The target was a DNA mismatch repair protein MutS-like N-terminal domain-containing protein from Rotaria sp. Silwood1.

Target sequence: MNIDDEEILNESTNILKNDITSTVDTDFYLAYKKLPNKTAVTIRLFERNDYYTCHGDDALFIARELLHSTNALKYWKTSDGNKPLETIYVSNKQFENILRKLLLIKQYRVEIWKKTQKLSNDWTLAYHVSSIESS

Starting minibinder sequence: MPKLSVSEHKKAIEELIDDHPGNKSVGRAVVRVIVELVRLYKKEKLSEEDKKDLKELLDKGMAVAKKQGNDKGLKELKEALKELKEAQ

Here is the predicted structure of the unmutated complex.
């Protein structure tokens, strides 16, 4: 048995266990899974009351490529037994900087999604900024 | 260089403004992006269409900044407009 293998497993388990902060809202999760396919160079932000969230591979990208740290990553427990949903909370101040980096430096497509009404289960695309190419 | 054209930036920024009228975080981000975009492109040899597009973006950014009381942003946009005209 290799000590490195045990340490890697324990570290991975500790990260997941320590970073799971809540259960994903069922209505959001259903809507999130139904979102249309997008290119790998598209980042989706979800507008909340006074902040934004980003999820999945987009959250991993932001953490790794824009924030250069995984400390901002949180994980929402899913009700369907799938892996926890990667999540970053984005303040309004961070939103300005992230939007600038995505549009000017990375030249990514950015999508902002919001609920149609406060009590609605529906999310709609509020805007997008695109690159010329999809991949 | 694999950059978006001025026209593509303009379209994206205008859609963001038009779809989020009054959103302060979007408005502040857009103003900053417009200022930086102009300062990036003023160094280039611009077509007349590109100059027109940048001026229209600056005008729209100034309207957003004025409506939201963003005095610092408004001053920066006015400075960027002057810089664009001088670099022509």
């Amino acid at each position: 048995m290799n000590i490195d293998d045990e340490e890697i497993l324990n570290e991975s388990t500790n990260i997941l266990k320590n970073d799971i902060t809540s259960t994903v809202d069922t209505d959001f999760y259903l809507a999130y899974k139904k979102l249309p396919n997008k290119t790998a160079v598209t980042i989706r932000l979800f507008e909340r009351n006074d902040y934004y969230t980003c999820h999945g591979d987009d959250a991993l990208f932001i953490a790794r490529e824009l924030l250069h740290s995984t400390n901002a990553l949180k994980y929402w427990k899913t009700s369907d037994g799938n892996k926890p949903l990667e999540t970053i909370y984005v303040s309004n101040k961070q939103f300005e900087n992230i939007l600038r980096k995505l549009l000017l430096i990375k030249q990514y497509r950015v999508e902002i999604w919001k609920k149609t009404q406060k009590l609605s289960n529906d999310w709609t695309l509020a805007y997008h900024v695109s690159s010329i190419e999809s991949s | 260089m694999p950059k978006l054209s001025v026209s593509e930036h303009k379209k994206a920024i205008e859609e963001l403004i038009d779809d989020h009228p009054g959103n302060k975080s979007v408005g502040r981000a857009v103003v900053r992006v417009i200022v930086e975009l102009v300062r990036l492109y003023k160094k280039e040899k611009l077509s007349e269409e590109d100059k027109k597009d940048l001026k229209e973006l600056l005008d729209k950014g100034m309207a957003v900044a004025k409506k939201q009381g963003n005095d610092k942003g408004l001053k920066e946009l006015k400075e960027a407009l002057k810089e664009l005209k001088e670099a022509q």

Every structure here was predicted, and every verdict on binding was computed from those predicted interfaces rather than measured.

We began with asparagine in place of Glu8, in the binder's first helix: likely a poorer binder than the parent sequence, which at this point was the starting design. The replacement removed a negative charge, but neither version could be placed on the target with confidence, so there were no contacts to explain the decline.

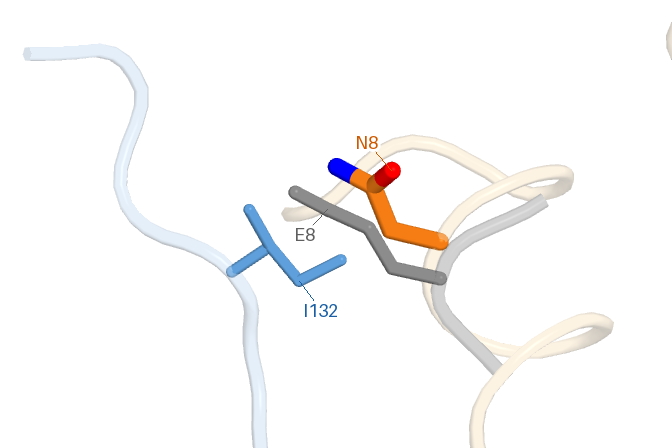
Asparagine in place of binder Glu8, near target Ile132, with the old side chain gray, the new one orange and target residues blue, as in all the close-ups. Dashes in these pictures mark polar contacts in a single prediction; only those that persist from model to model count as bonds in the text.

Consider valine in place of the binder's Ala12, which was predicted to worsen binding. It put a branched, hydrophobic side chain on the first helix. The binder's position remained uncertain, leaving the cause unclear.

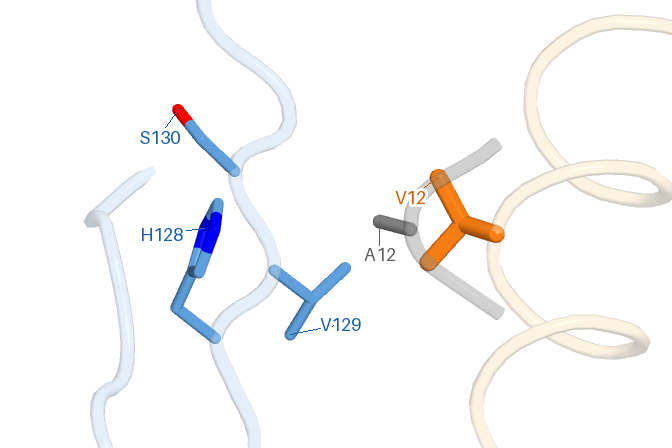
Valine in place of binder Ala12, with target His128, Val129 and Ser130.

Against the target, the variant with phenylalanine in place of Glu15 performed worse in the predictions than the parent sequence. An acid on the first helix became an aromatic ring, but neither form had a dependable pose to interpret.

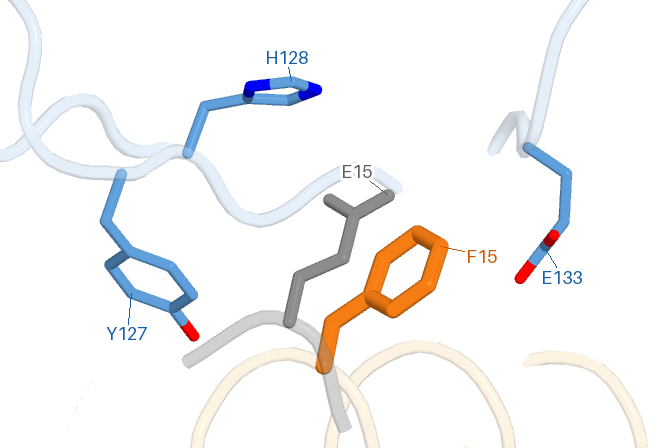
Phenylalanine in place of binder Glu15, with target Tyr127, His128 and Glu133.

Lysine in place of Arg28, in the binder's second helix, likely made a poorer binder than the parent sequence. The positive charge was preserved, and with the complex still ill defined, no particular contact could be blamed.

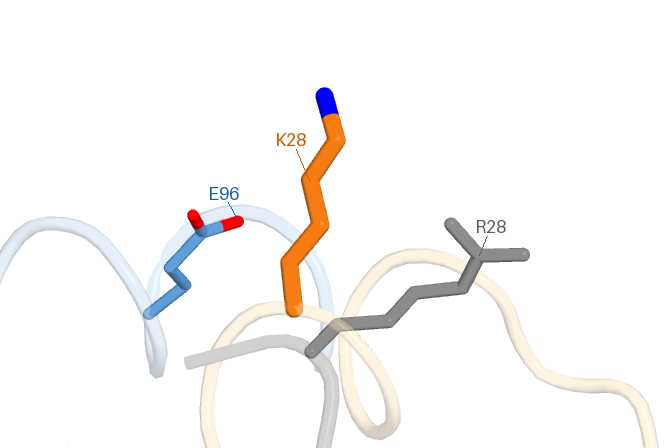
Lysine in place of binder Arg28, with target Glu96.

Take serine in place of Lys3, in the binder's N-terminal loop, which was expected to weaken binding. A long, basic side chain became a short, polar one. Again there was no reliable pose before or after, and the starting design remained the parent sequence.

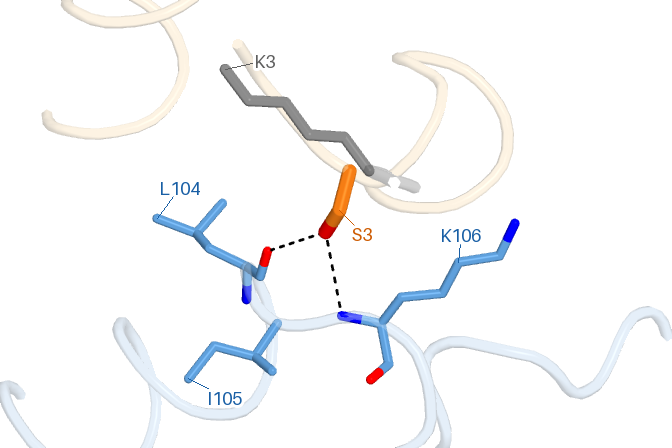
Serine in place of binder Lys3, with the old binder laid onto the new pose and target Leu104, Ile105 and Lys106 drawn.

With asparagine in place of Ala12, the variant performed far better in the predictions than the parent sequence. A confident pose emerged, with the binder's Asn12 resting against the target's Arg109. Since valine had fared poorly here, a polar amide may have suited that charged neighbor better than a hydrophobic branch, although this contact alone hardly explained so large a gain. We carried Asn12 forward in the new parent sequence.

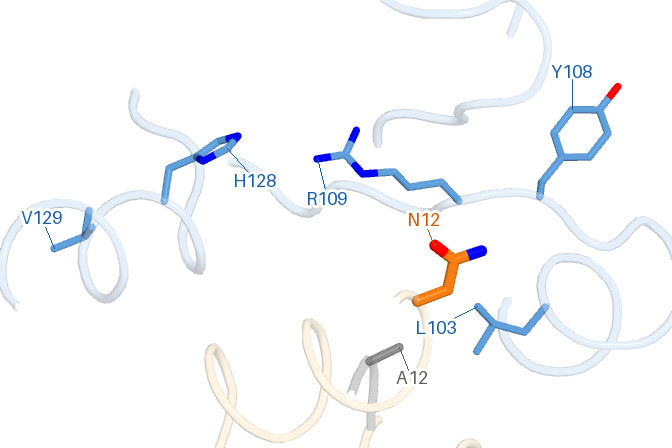
Asparagine in place of binder Ala12, with target Leu103, Tyr108, Arg109, His128 and Val129.

The next step put leucine in place of His9 in the binder: likely a far poorer binder than the parent sequence. The histidine, on the first helix, had lain against the target's Gln107, and with leucine the pose became uncertain. A flat, polar ring perhaps matched the glutamine better than an aliphatic side chain could.

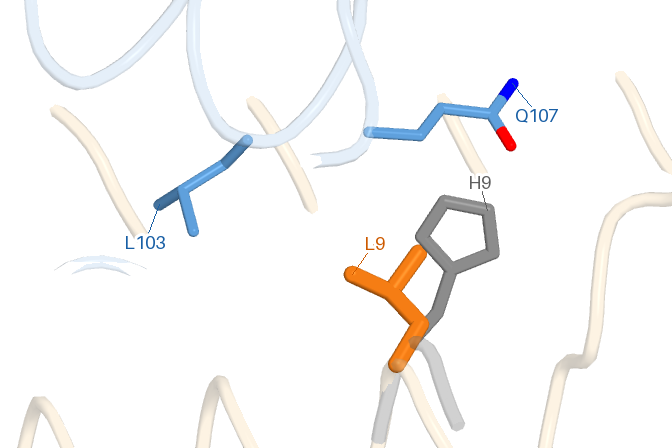
Leucine in place of binder His9, with the variant laid onto the earlier design's pose and target Leu103 and Gln107 drawn.

Consider glutamine in place of Leu4, which was predicted to worsen binding sharply. From the binder's N-terminal loop, Leu4 had both touched the target's Gln107 and hydrogen-bonded to it through the backbone. Glutamine has the same backbone, yet no trustworthy pose remained, suggesting that the leucine side chain helped hold the loop in position.

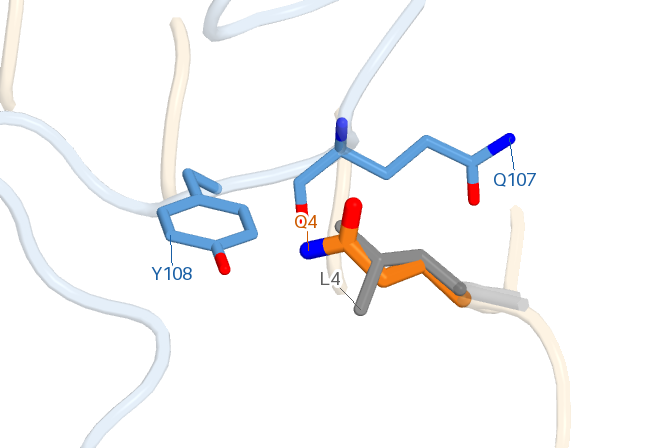
Glutamine in place of binder Leu4, with the variant laid onto the earlier design's pose and target Gln107 and Tyr108 drawn.

The variant with histidine in place of Asn23 did far worse against the modelled target than the parent sequence. Asn23, in the loop between the binder's first two helices, had formed a hydrogen bond with the target's Tyr52. Histidine can make such bonds too, but its larger ring may have had the wrong geometry, and the binder no longer docked convincingly.

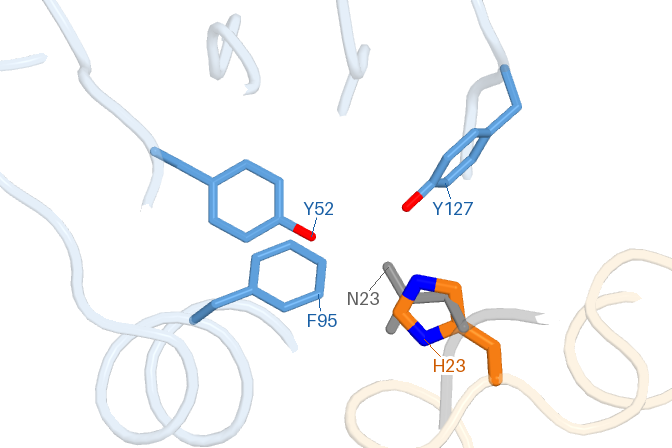
Histidine in place of binder Asn23, with target Tyr52, Phe95 and Tyr127.

Serine in place of Glu36, on the second helix, likely gave a much poorer binder than the parent sequence. The glutamate had formed a salt bridge with the target's Arg100 while leaning on its Leu104. Serine offered neither the charge nor the reach, which plausibly explained why the pose lost its definition.

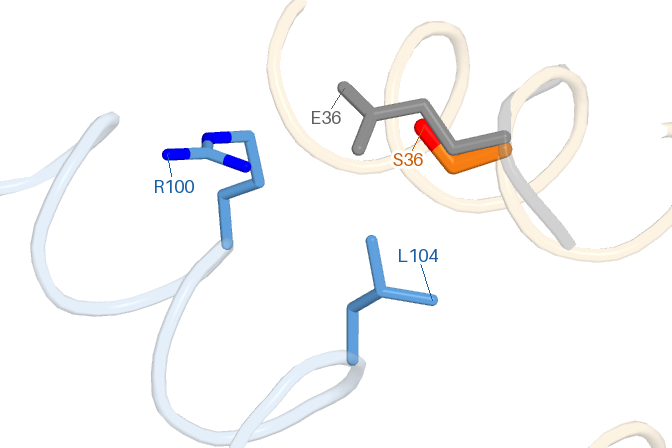
Serine in place of binder Glu36, with the variant laid onto the earlier design's pose and target Arg100 and Leu104 drawn.

Now take proline in place of Asp19, which was predicted to leave binding about the same. At the end of the binder's first helix, the aspartate had touched the target's Ala126 and Tyr127 and hydrogen-bonded to the Tyr127 backbone. Proline gave up that bond and sat against Tyr127 and His128, so the bond appeared dispensable. We kept the parent sequence.

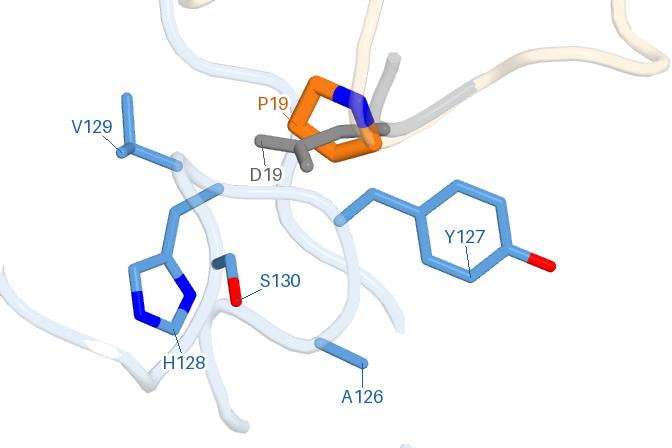
Proline in place of binder Asp19, with target Ala126, Tyr127, His128, Val129 and Ser130.

Against the target, the variant with arginine in place of Ser25 was computed to perform far worse than the parent sequence. Early in the binder's second helix, the serine had nestled against the target's Phe95 and Glu96, hydrogen-bonding to the latter. Arginine might have paired with that glutamate, but no credible pose survived, possibly because there was too little room.

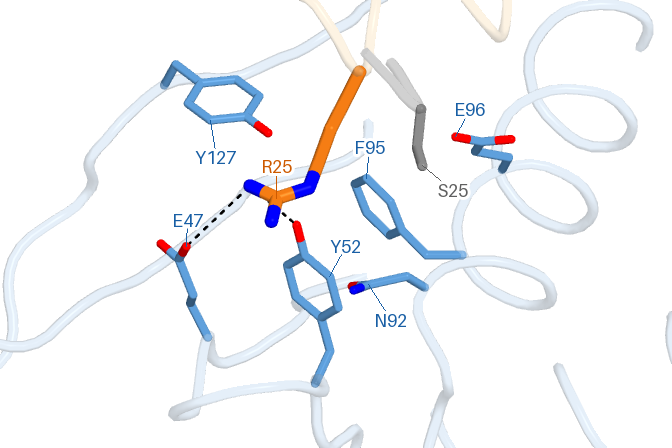
Arginine in place of binder Ser25, with target Glu47, Tyr52, Asn92, Phe95, Glu96 and Tyr127.

Then came leucine in place of Glu15: likely a far poorer binder than the parent sequence. The glutamate had made a salt bridge with the target's Arg109, whereas leucine found no consistent partner. The binder's neighboring Leu16 also lost touch with the target's Ile112, so the charge pair seemed to help seat this stretch of the first helix.

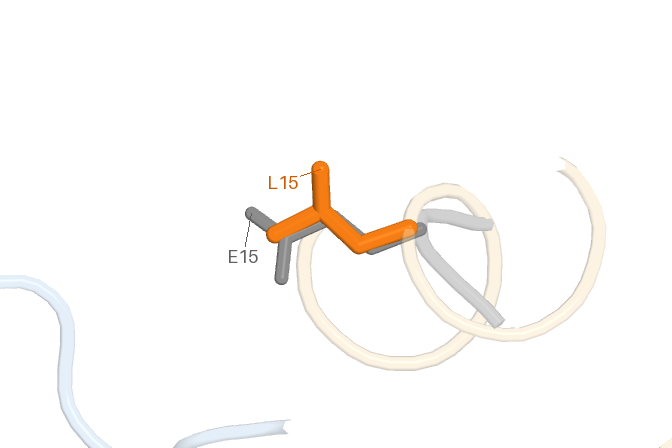
Leucine in place of binder Glu15, with the old binder laid onto the new pose and no target residue close enough to be drawn.

Consider tryptophan in place of the binder's His9, which was expected to worsen binding greatly. The histidine's contact with the target's Gln107 gave way to an uncertain pose, as it had with leucine. Aromatic character was apparently not enough, and the two replacements together pointed toward a compact, polar ring.

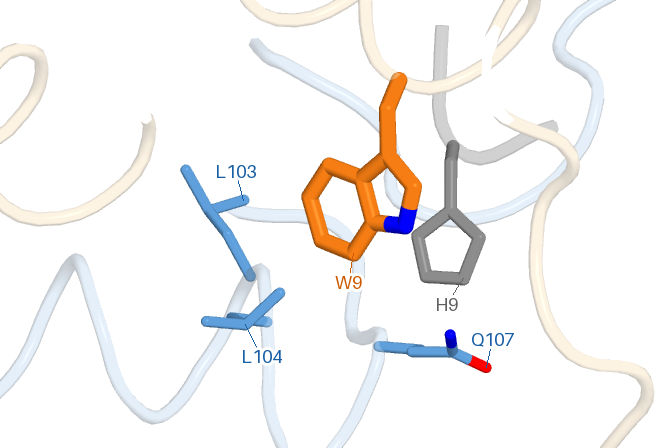
Tryptophan in place of binder His9, with target Leu103, Leu104 and Gln107.

With glutamate in place of Leu37, the predicted performance was far below that of the parent sequence. This leucine on the binder's second helix had made a hydrophobic contact with the target's Leu104. A charge beside that nonpolar surface was probably costly, and the variant could not be positioned reliably.

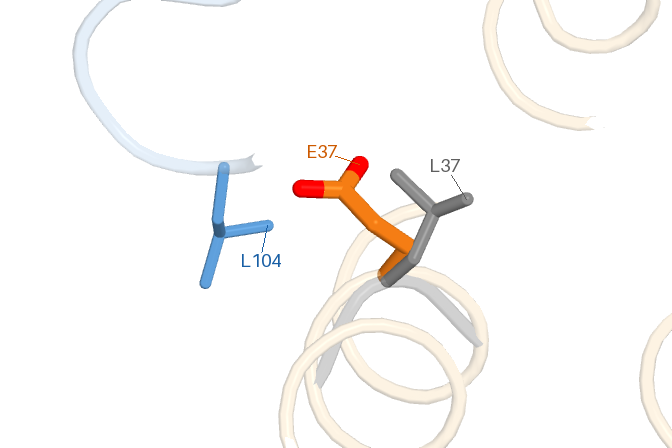
Glutamate in place of binder Leu37, with the variant laid onto the earlier design's pose and target Leu104 drawn.

Asparagine in place of Asp19 likely made a better binder than the parent sequence. The aspartate's closer contacts and its bond to the target's Tyr127 backbone gave way to a light brush along Leu125, Ala126 and Tyr127, so the contacts did not account for the gain. Losing the charge may have helped, but proline had also removed it without benefit. Asn19 joined Asn12 in the new parent sequence.

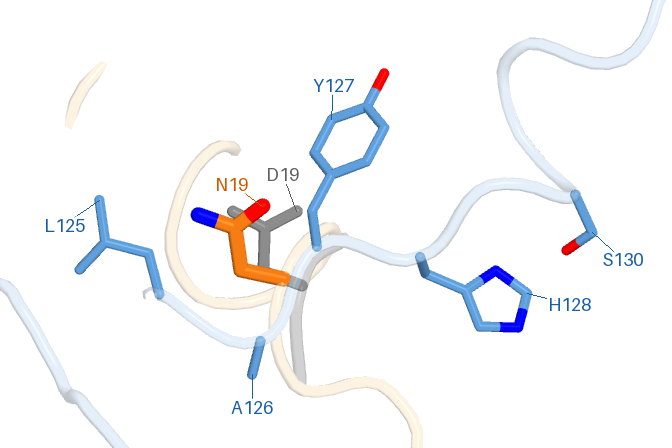
Asparagine in place of binder Asp19, with target Leu125, Ala126, Tyr127, His128 and Ser130.

Take isoleucine in place of Val33, which was predicted to weaken binding severely. On the binder's second helix, valine had fitted against the target's Arg100 and Leu103. Isoleucine stayed with Arg100 but met Leu104 instead of Leu103. Its extra methylene may have disturbed an already snug fit between the helices.

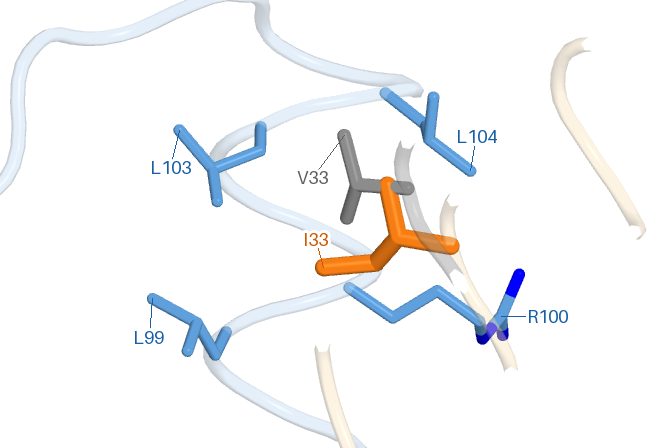
Isoleucine in place of binder Val33, with target Leu99, Arg100, Leu103 and Leu104.

The variant with leucine in place of Val30 performed on par with the parent sequence in the predictions. This second-helix valine had made no lasting contact with the target, and the longer leucine only grazed the target's Leu103, presumably too lightly to matter. We retained valine.

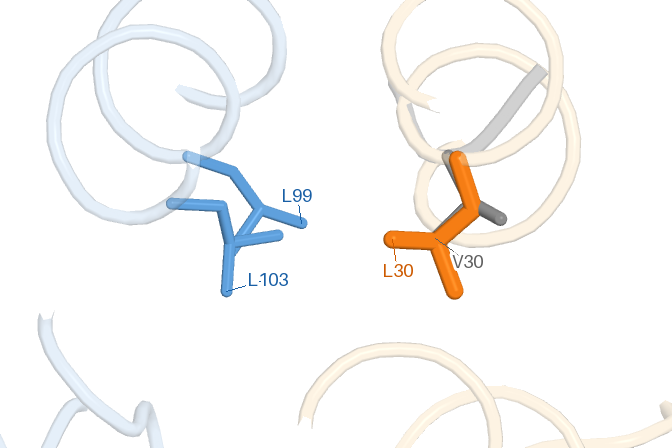
Leucine in place of binder Val30, with target Leu99 and Leu103.

Valine in place of Ser25 likely gave a far poorer binder than the parent sequence. In this parent the serine lay against the target's Phe95, without its earlier hydrogen bond to Glu96. Valine kept the Phe95 contact and also reached the target's Asn92. Together with the arginine result, this suggested a site with little tolerance for added bulk.

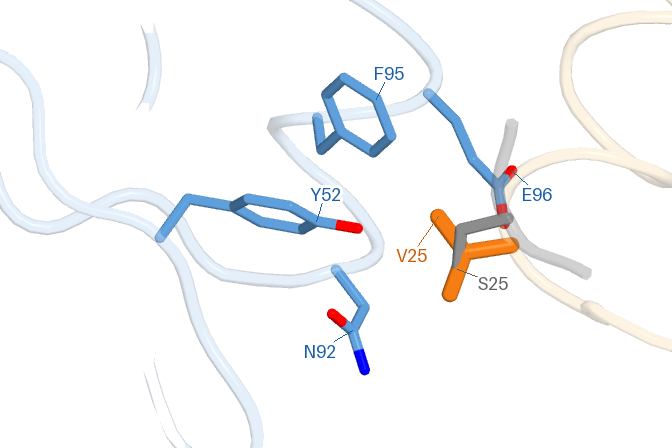
Valine in place of binder Ser25, with target Tyr52, Asn92, Phe95 and Glu96.

The best design overall therefore carried asparagine in place of both Ala12 and Asp19. It had a confidently modelled interface and was predicted to bind far better than the starting design.

Final sequence: MPKLSVSEHKKNIEELIDNHPGNKSVGRAVVRVIVELVRLYKKEKLSEEDKKDLKELLDKGMAVAKKQGNDKGLKELKEALKELKEAQ

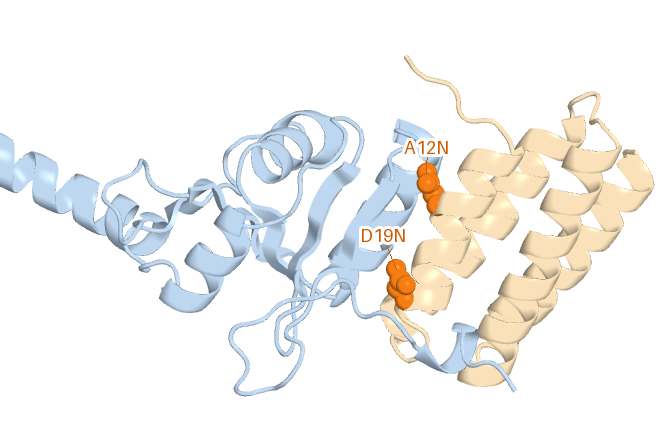
The whole final complex, with the target pale blue, the binder pale orange and the side chains that differ from the start as orange spheres.

So what did this target want from a binder? The predictions favored a hydrophobic center with well-matched polar partners around it. The binder's Leu16 lay against the target's Leu99, Leu103, Val110 and Ile112, while its Val26 met Phe95 and its Ala29 met Glu96 and Leu99, though none of these three binder positions was varied. Along the binder's second helix, the models preferred a small serine at 25 by the target's Phe95, valine at 33 by Arg100 and Leu103, and a nonpolar leucine at 37 by Leu104.

Around that center, the predictions favored binder glutamates at 15 and 36, paired with the target's Arg109 and Arg100. They also favored the binder's Leu4 and His9 against the target's Gln107, and binder asparagines at 12 beside Arg109, at 19 near the loop bearing Tyr127, and at 23 bonded to Tyr52. Position 30 accepted valine or leucine about equally. What the predictions argued against was breaking either salt bridge, swapping the leucine at 4 or 37 for a polar or charged residue, making 9 or 12 more hydrophobic, or adding bulk at 23, 25 or 33.